# Side-chain replacements in a minibinder against a Yippee domain-containing protein

The target is a Yippee domain-containing protein from Paniceae.

Target sequence: MQFSKDFNDGGCLRSSEKKRQPNKERQRPSSSPVRPPSAAACLLPSPAPLSIDPSTVGRLSRRMGLLFVQVLPRGNGDPGSPAATVLQCRRCRLDAASMGAILSREFQGRIGRGYLFDRVVNITLGPNEDREFTTGPHIVNDIYCICCQEIIGWRYEKAYEESQKYKEGKFILERALMCKAP

Starting binder: MFKFRFKGLSREQIIRLLKQRLKGLRRNIKRLKKKVKEGKASKREKKRLEFQIEQYKVTKKELKKWQ

Computed backbone of the complex, before any changes:
């Protein structure tokens, strides 16, 4: 199995003159910073007054550094339905996302195809990092599985090019690092 | 302050998850420390190492609560 270890987007920068699929984007997380990364808060103190009831736990996770373990619903569809399938971290089998919630399958990750999501679960985010893709500079957070601590994708924090801003707040999970729940 | 929530998990499942998390953090820390020692770690990787060490500390503290 060939993995691409190069930290380029797999597309050609300034290649728009003859590129055949400008709407398809290839993304690679890169260790080559475009600019010095700013120190990201590894532990975020919560400055705001907080309500500690069950209905606000999800909102608290961002402010207090809450680590919340969730089990995604499997759906009640027939076997083999893609919409009912839950994707899990391949190493530790913890739920990560629903296949029915995939927004796009056309992204490229570090080691092959990446799936775009609005929401993923059972992850922690790394610090903000500058990353250069063929679609321009971005700020991203690596996604760590809360159990095995492998980097399994990234989240787009900021896209500097206007055409790319639709990705902000969204998550990429690397297909090769996922498996389907039984 | 880093907090853990384990809704729907038994005490045994929580302990296993936390132990697996410590194993993963230790592996990452070992790899990053080696890169720092060899002078091959970027500024970003040094910050990641600090992040992972802090996560290890809070996870170990949490595991003790459940044991």
């Amino acid at each position: 199995m060939q993995f691409s270890k190069d930290f380029n987007d797999g597309g050609c920068l300034r290649s728009s003159e003859k590129k055949r699929q400008p709407n398809k984007e290839r993304q690679r997380p890169s260790s080559s910073p475009v600019r010095p990364p700013s120190a990201a808060a590894c532990l975020l103190p919560s400055p705001a007054p907080l309500s500690i009831d069950p209905s606000t736990v999800g909102r608290l996770s961002r402010r207090m550094g809450l680590l919340f373990v969730q089990v995604l619903p499997r759906g009640n569809g027939d076997p083999g339905s893609p919409a009912a399938t839950v994707l899990q971290c391949r190493r530790c089998r913890l739920d990560a996302a629903s296949m029915g919630a995939i927004l796009s399958r056309e992204f490229q990750g570090r080691i092959g195809r990446g799936y775009l999501f609005d929401r993923v679960v059972n992850i922690t985010l790394g610090p903000n990092e500058d990353r250069e893709f063929t679609t321009g500079p971005h700020i991203v957070n690596d996604i760590y599985c809360i159990c095995c601590q492998e980097i399994i994708g990234w989240r787009y924090e900021k896209a500097y090019e206007e055409s790319q801003k639709y990705k902000e707040g969204k998550f990429i999970l690397e297909r090769a690092l996922m498996c389907k729940a039984p | 302050m880093f907090k853990f929530r384990f809704k729907g998990l038994s005490r045994e499942q929580i302990i296993r998850l936390l132990k697996q998390r410590l194993k993963g953090l230790r592996r990452n820390i070992k790899r990053l420390k080696k890169k720092v020692k060899e002078g091959k770690a970027s500024k970003r990787e040094k910050k990641r190492l600090e992040f992972q060490i802090e996560q290890y500390k809070v996870t170990k503290k949490e595991l003790k609560k459940w044991q």

All structures and effects here are computed rather than measured, and each outcome reflects how a predicted interface is rated.

1. M1L/R21M/L25T replaces binder M1, which grazes target G65; R21, which lies against target L67 and hydrogen-bonds to the I146 backbone; and L25, which meets target Q149. With these replacements, the binder is predicted to hold the target less firmly. No reliable pose emerges, so losing arginine's hydrogen bond is only a possible cause. The starting design stays.

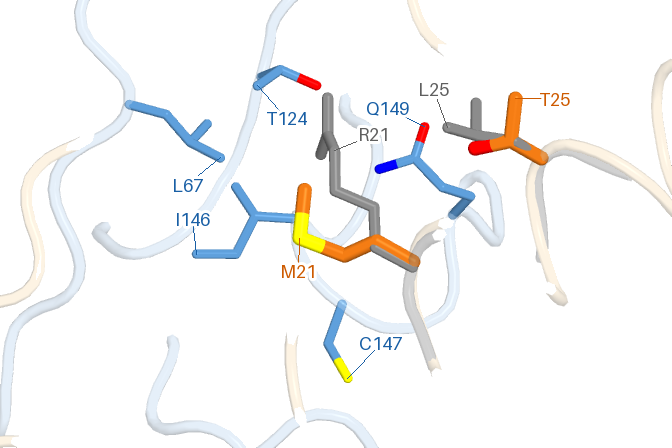
R21M and L25T beside target L67, I146 and Q149, with old side chains gray, new ones orange and target residues blue. In every panel, a dashed line is a polar contact in that particular model; the discussion ignores those that don't recur across predictions.

2. R48Q removes a second-helix arginine that pairs with target D142 but sits near the like-charged R131. Per the model, it probably leaves recognition intact, and it is not kept. In a shifted pose, glutamine only brushes target G126, P127 and Y144. Lost attraction and relieved repulsion may roughly cancel.

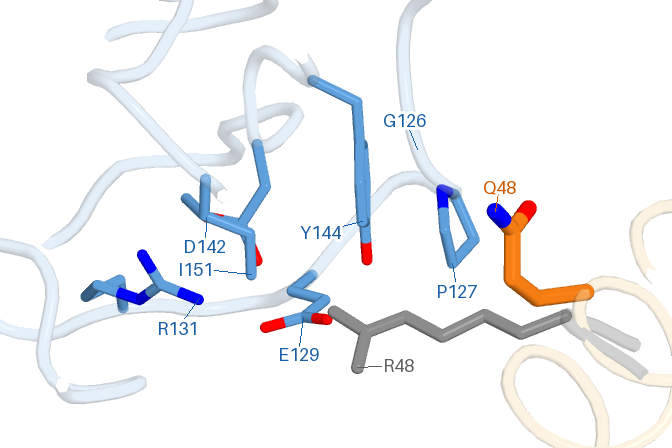
R48Q among target G126, P127, R131, D142 and Y144.

3. F2Y adds a hydroxyl to a ring in the binder's strand that rests on target G65. On this prediction, it would make binding stronger, giving a new best design so far. The pose shifts, but tyrosine still rests on that glycine, so the contacts do not explain the gain.

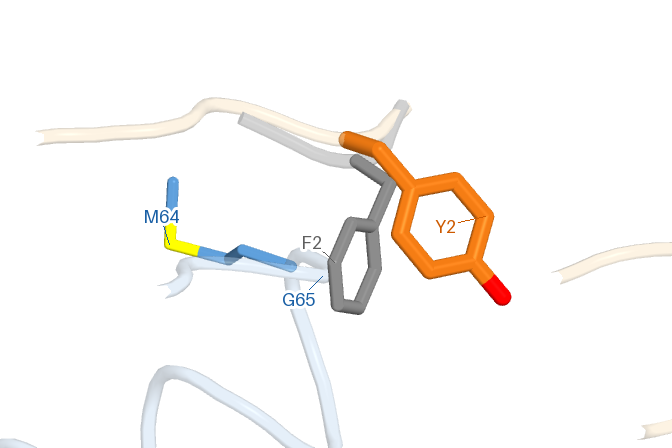
F2Y beside target M64 and G65.

4. K7Q/L17F replaces a loop lysine with no steady partner and a first-helix leucine touching target C147. In this variant, predicted recognition is greatly improved, and both replacements carry forward. The binder sits differently: Q7 contacts target F68 and Q70 and pairs backbones with V69 and V71, while F17 spans target V69, L94, I146 and C147. The larger ring plausibly fills this hydrophobic patch better, though neither replacement is tested alone.

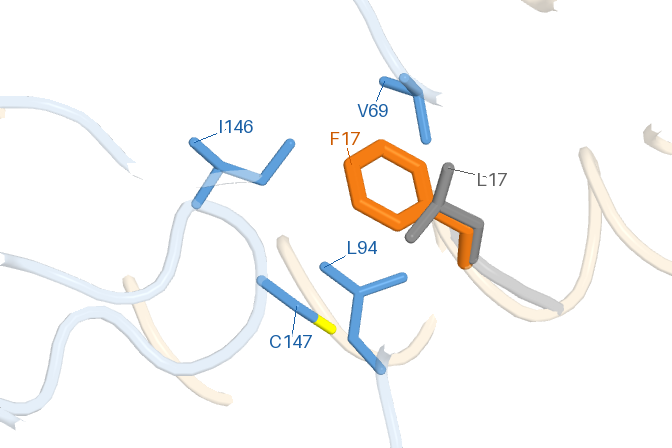
L17F among target V69, L94, I146 and C147.

5. R5T/G24T alters binder R5, which touches target L66 and F68 and pairs backbones with L67 and V69, and binder G24, which skims target C148 and Q149. The pair seems to leave predicted affinity intact and is not adopted. T5 keeps the backbone bonds, and T24 meets target C148. Elsewhere, binder R27 loses a salt bridge while R44 gains one, perhaps an even trade.

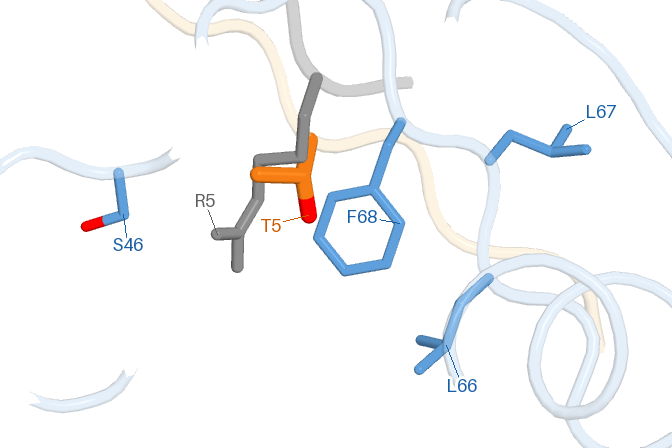
R5T alongside target L66, L67 and F68.

6. K3Y/F17M/R27Q replaces K3, backbone-paired with target G65 and L67; F17, on the hydrophobic patch; and R27, which bonds to target E150 and the C148 backbone. As a result, much predicted affinity is lost. Y3 disengages, M17 misses target I146, and Q27 merely grazes target R91. Three attachment points suffer together, so the blame cannot be apportioned.

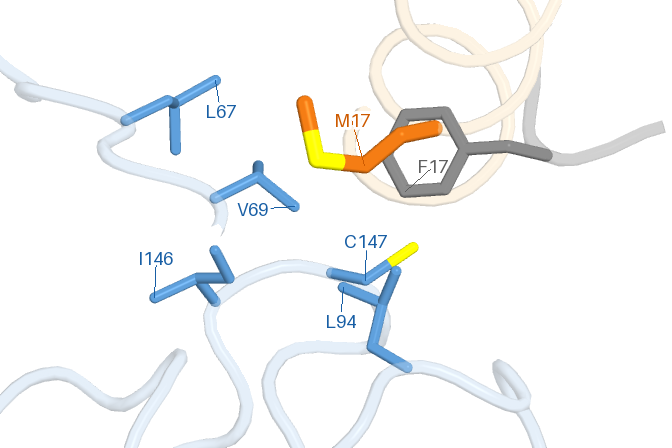
F17M among target V69, L94, I146 and C147.

7. F6V/Q20Y changes a loop phenylalanine lying on target V69 and a first-helix glutamine against target C147. With this pair, the modelled binder holds the target far less firmly. It docks differently, with V6 on target F68 and Y20 still on target C147. Valine may be too small to seat the loop, although the bulky tyrosine could also contribute.

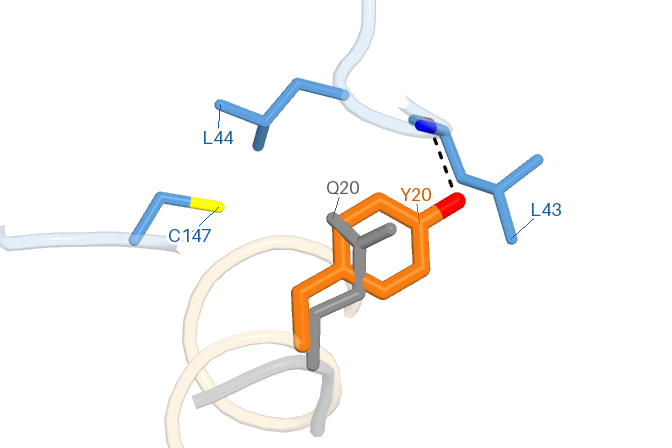
Q20Y near target L43, L44 and C147.

8. F4D/R21K/R31Q replaces F4, which covers target L67; R21, which engages target I146 and C147; and R31, which has no steady partner. Per the model, it probably impairs recognition. In a different pose, D4 touches target P54 and forms a salt bridge with R119, while K21 meets target Q149 without arginine's backbone bond. A carboxylate is presumably a poor substitute for a ring lying on leucine.

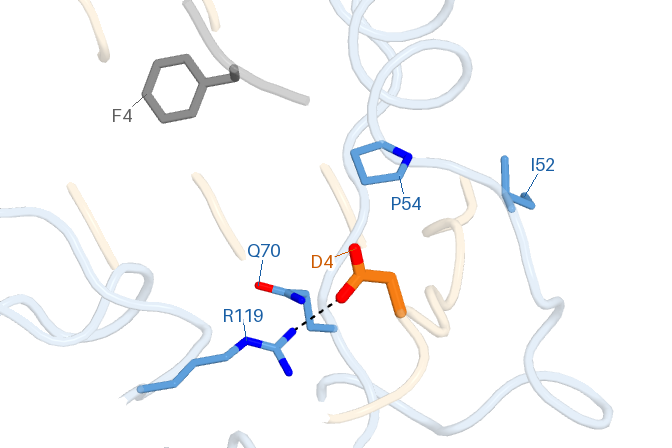
F4D with target P54, Q70 and R119.

9. Y2Q/F17Q/N28L changes Y2, now in light contact with target G65; F17, on the hydrophobic patch; and N28, hydrogen-bonded to the target's Q149 backbone. On this prediction, it would make binding much weaker. The binder cannot be placed confidently. A polar amide probably suits the patch poorly, and leucine's side chain cannot supply asparagine's hydrogen bond.

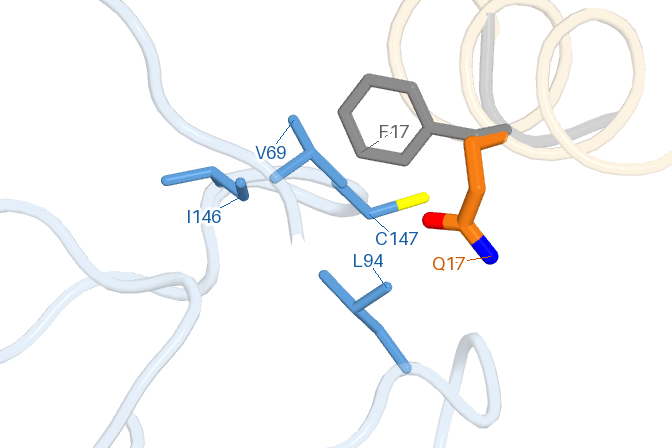
F17Q against target V69, L94, I146 and C147.

10. M1A/F6S/R27K replaces M1, grazing target G65; F6, on target V69; and R27, bonded to target C148 and E150. In this variant, computed recognition is far poorer than in the best design so far. A1 and S6 make no steady contact, and the strand loses backbone bonds. K27 keeps the salt bridge but not the backbone bond. Removing the loop's ring may loosen the adjoining strand.

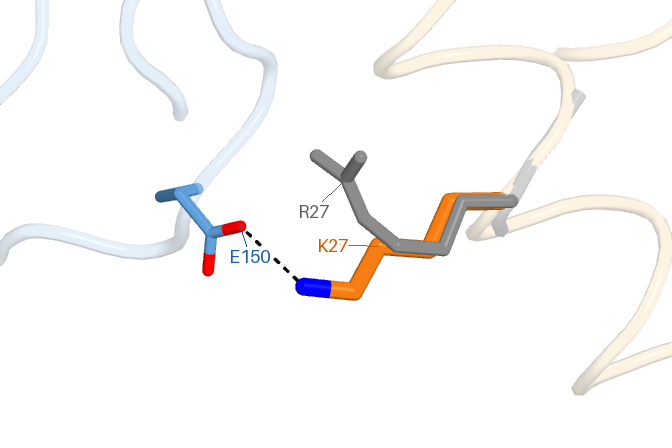
R27K beside target E150.

11. F4M/F6D/R48M replaces residues resting on target L67, V69 and Y144, respectively. The combination seems to diminish predicted affinity sharply. M48 lies against target P127 and Y144, but M4 hardly reaches target L67, D6 disengages, and binder K3 loses its backbone pairing. The two rings may help keep the strand in register.

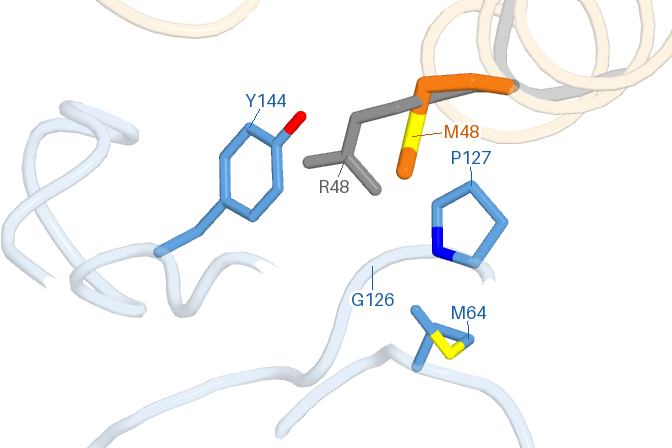
R48M near target G126, P127 and Y144.

12. G8L gives a side chain to a loop glycine that just reaches target V71. As a result, predicted affinity is neither appreciably gained nor lost, and glycine stays. Leucine finds target L66 and F68 in a different pose. The added hydrophobic contact may be offset by losing glycine's backbone freedom.

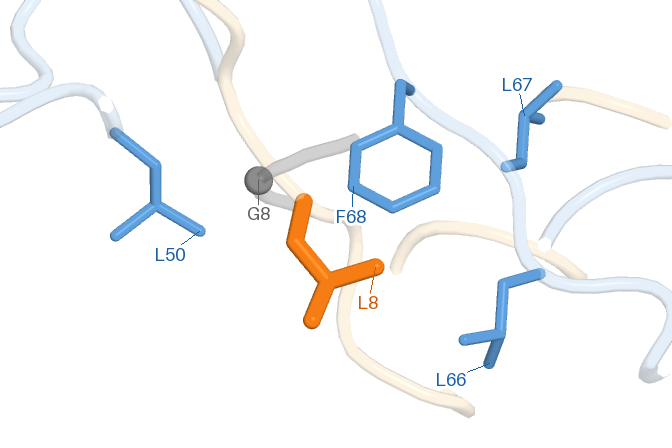
G8L near target L66, L67 and F68.

13. F6L/R31Q replaces the ring on target V69 and a first-helix arginine with no steady contact. With these changes, the binder is expected to hold the target much less firmly. L6 still touches target V69, but neighbouring Q7 loses both backbone bonds to the target. This suggests that hydrophobicity alone is insufficient at position 6, though an indirect effect of R31Q cannot be excluded.

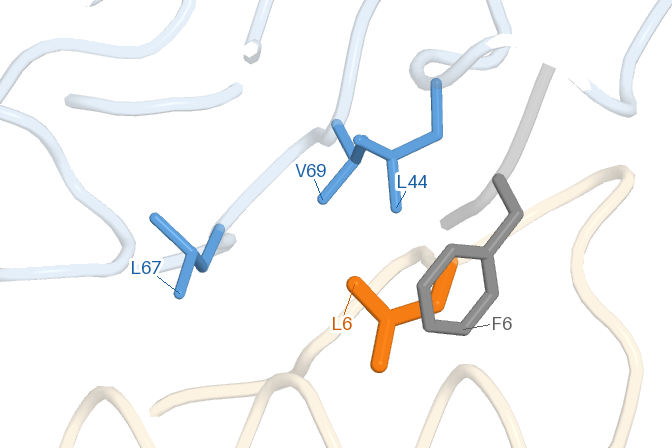
F6L beside target L44, L67 and V69.

14. R5F replaces the strand arginine that touches target L66 and F68 and pairs backbones with L67 and V69. Per the model, recognition is probably unchanged, and arginine is retained. Phenylalanine preserves the backbone bonds and the contact with target F68, as threonine did, so this position appears to work mainly through its backbone.

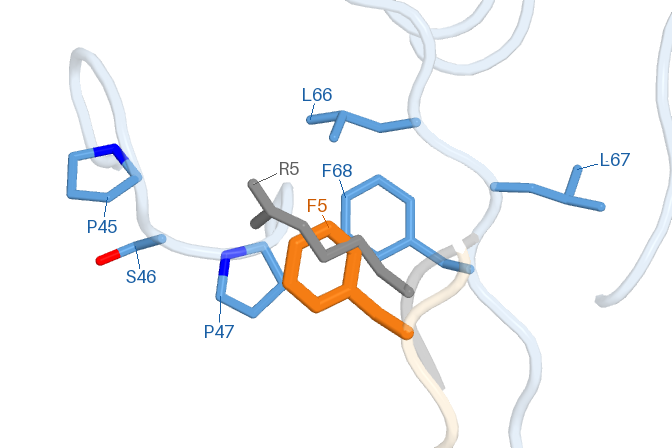
R5F alongside target L66, L67 and F68.

15. F17Y/L25K/E45R changes F17 on the hydrophobic patch, L25 against target Q149, and the unengaged E45 in the second helix. On this prediction, binding would be far weaker. There is no dependable pose to inspect. Burying a hydroxyl could be costly, as could adding positive charge to an already basic binder.

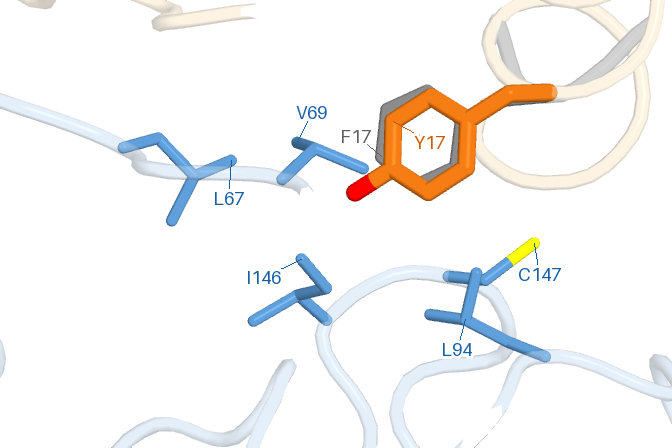
F17Y among target V69, L94, I146 and C147.

16. K3E/L25S/K47R replaces K3, backbone-paired with target G65 and L67; L25, against target Q149; and K47, which lacks a steady partner. Here predicted recognition is improved over the best design so far, and all three carry forward. In a new pose, E3 keeps the pairing and touches target L66, S25 only skims target Q149, and R47 forms a salt bridge with target E129. That bridge is a plausible contributor, but its effect is not isolated.

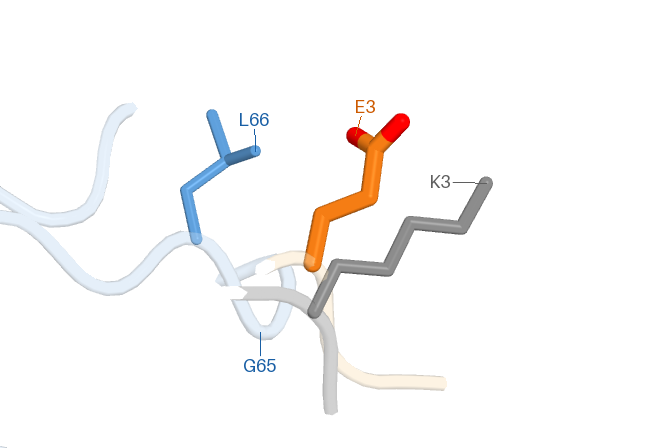
K3E beside target G65 and L66.

17. F17K/R21L replaces F17, now on target V69, I146 and C147, and R21, which bonds to the target's I146 backbone and touches Q149. As a result, a large share of computed affinity is lost. No trustworthy pose is found. The likely costs are a charge on a hydrophobic surface and a missing hydrogen bond.

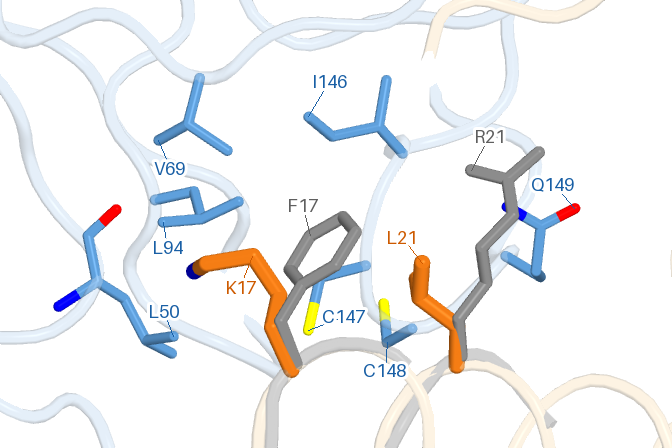
F17K and R21L near target V69, I146, C147 and Q149.

18. L9V/F17K/R48H changes the loop's L9, currently without steady contact; F17, on the patch; and R48, which pairs with target D142 and touches I151. The set seems to diminish modelled affinity greatly. V9 reaches target F68 and H48 meets target Y144 and I151, but the salt bridge disappears, K17 keeps only target V69, and binder E3 loses its backbone pairing. Lysine at 17 is again a suspect, though not the only one.

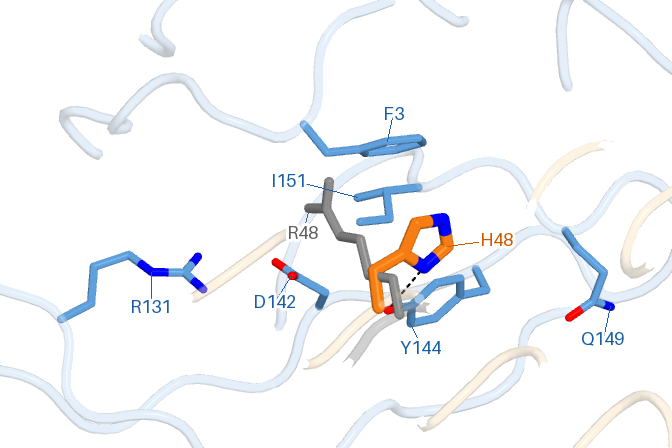
R48H among target R131, D142, Y144 and I151.

The best design overall is variant 16, carrying F2Y/K3E/K7Q/L17F/L25S/K47R. Its interface is confidently modelled, and it is predicted to bind far better than the starting design.

Final binder: MYEFRFQGLSREQIIRFLKQRLKGSRRNIKRLKKKVKEGKASKREKRRLEFQIEQYKVTKKELKKWQ

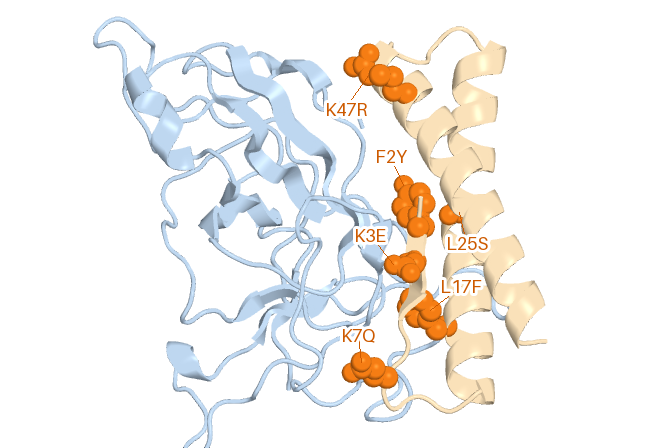
The final complex, with the target pale blue, the binder pale orange and side chains that differ from the start as orange spheres.

The predictions favor a binder whose strand pairs with the target's backbone at G65 and L67, with aromatic Y2 and F4 covering that leucine. Binder position 3 accepts glutamate, and position 5 tolerates arginine, threonine or phenylalanine. They also favor phenylalanine at 17, against target V69, I146 and C147, and at 6, although F6 makes no steady contact in the final pose. Every variant that removes either phenylalanine fares far worse, always in company with other replacements.

Along the helices, the favored design uses hydrogen-bond donors: R21, R27 and N28 reach the target's backbone at I146, C148 and Q149. Binder arginines at 27, 44, 47 and 48 meet the target's acidic E150, E129 and D142, though the bridge from 48 appears dispensable in the starting design. Binder F51 and Q52 rest on target Y144. The predictions argue against polar or charged residues at binder positions 4, 6 and 17, against shrinking those rings, and against changes that disturb the strand's backbone pairing.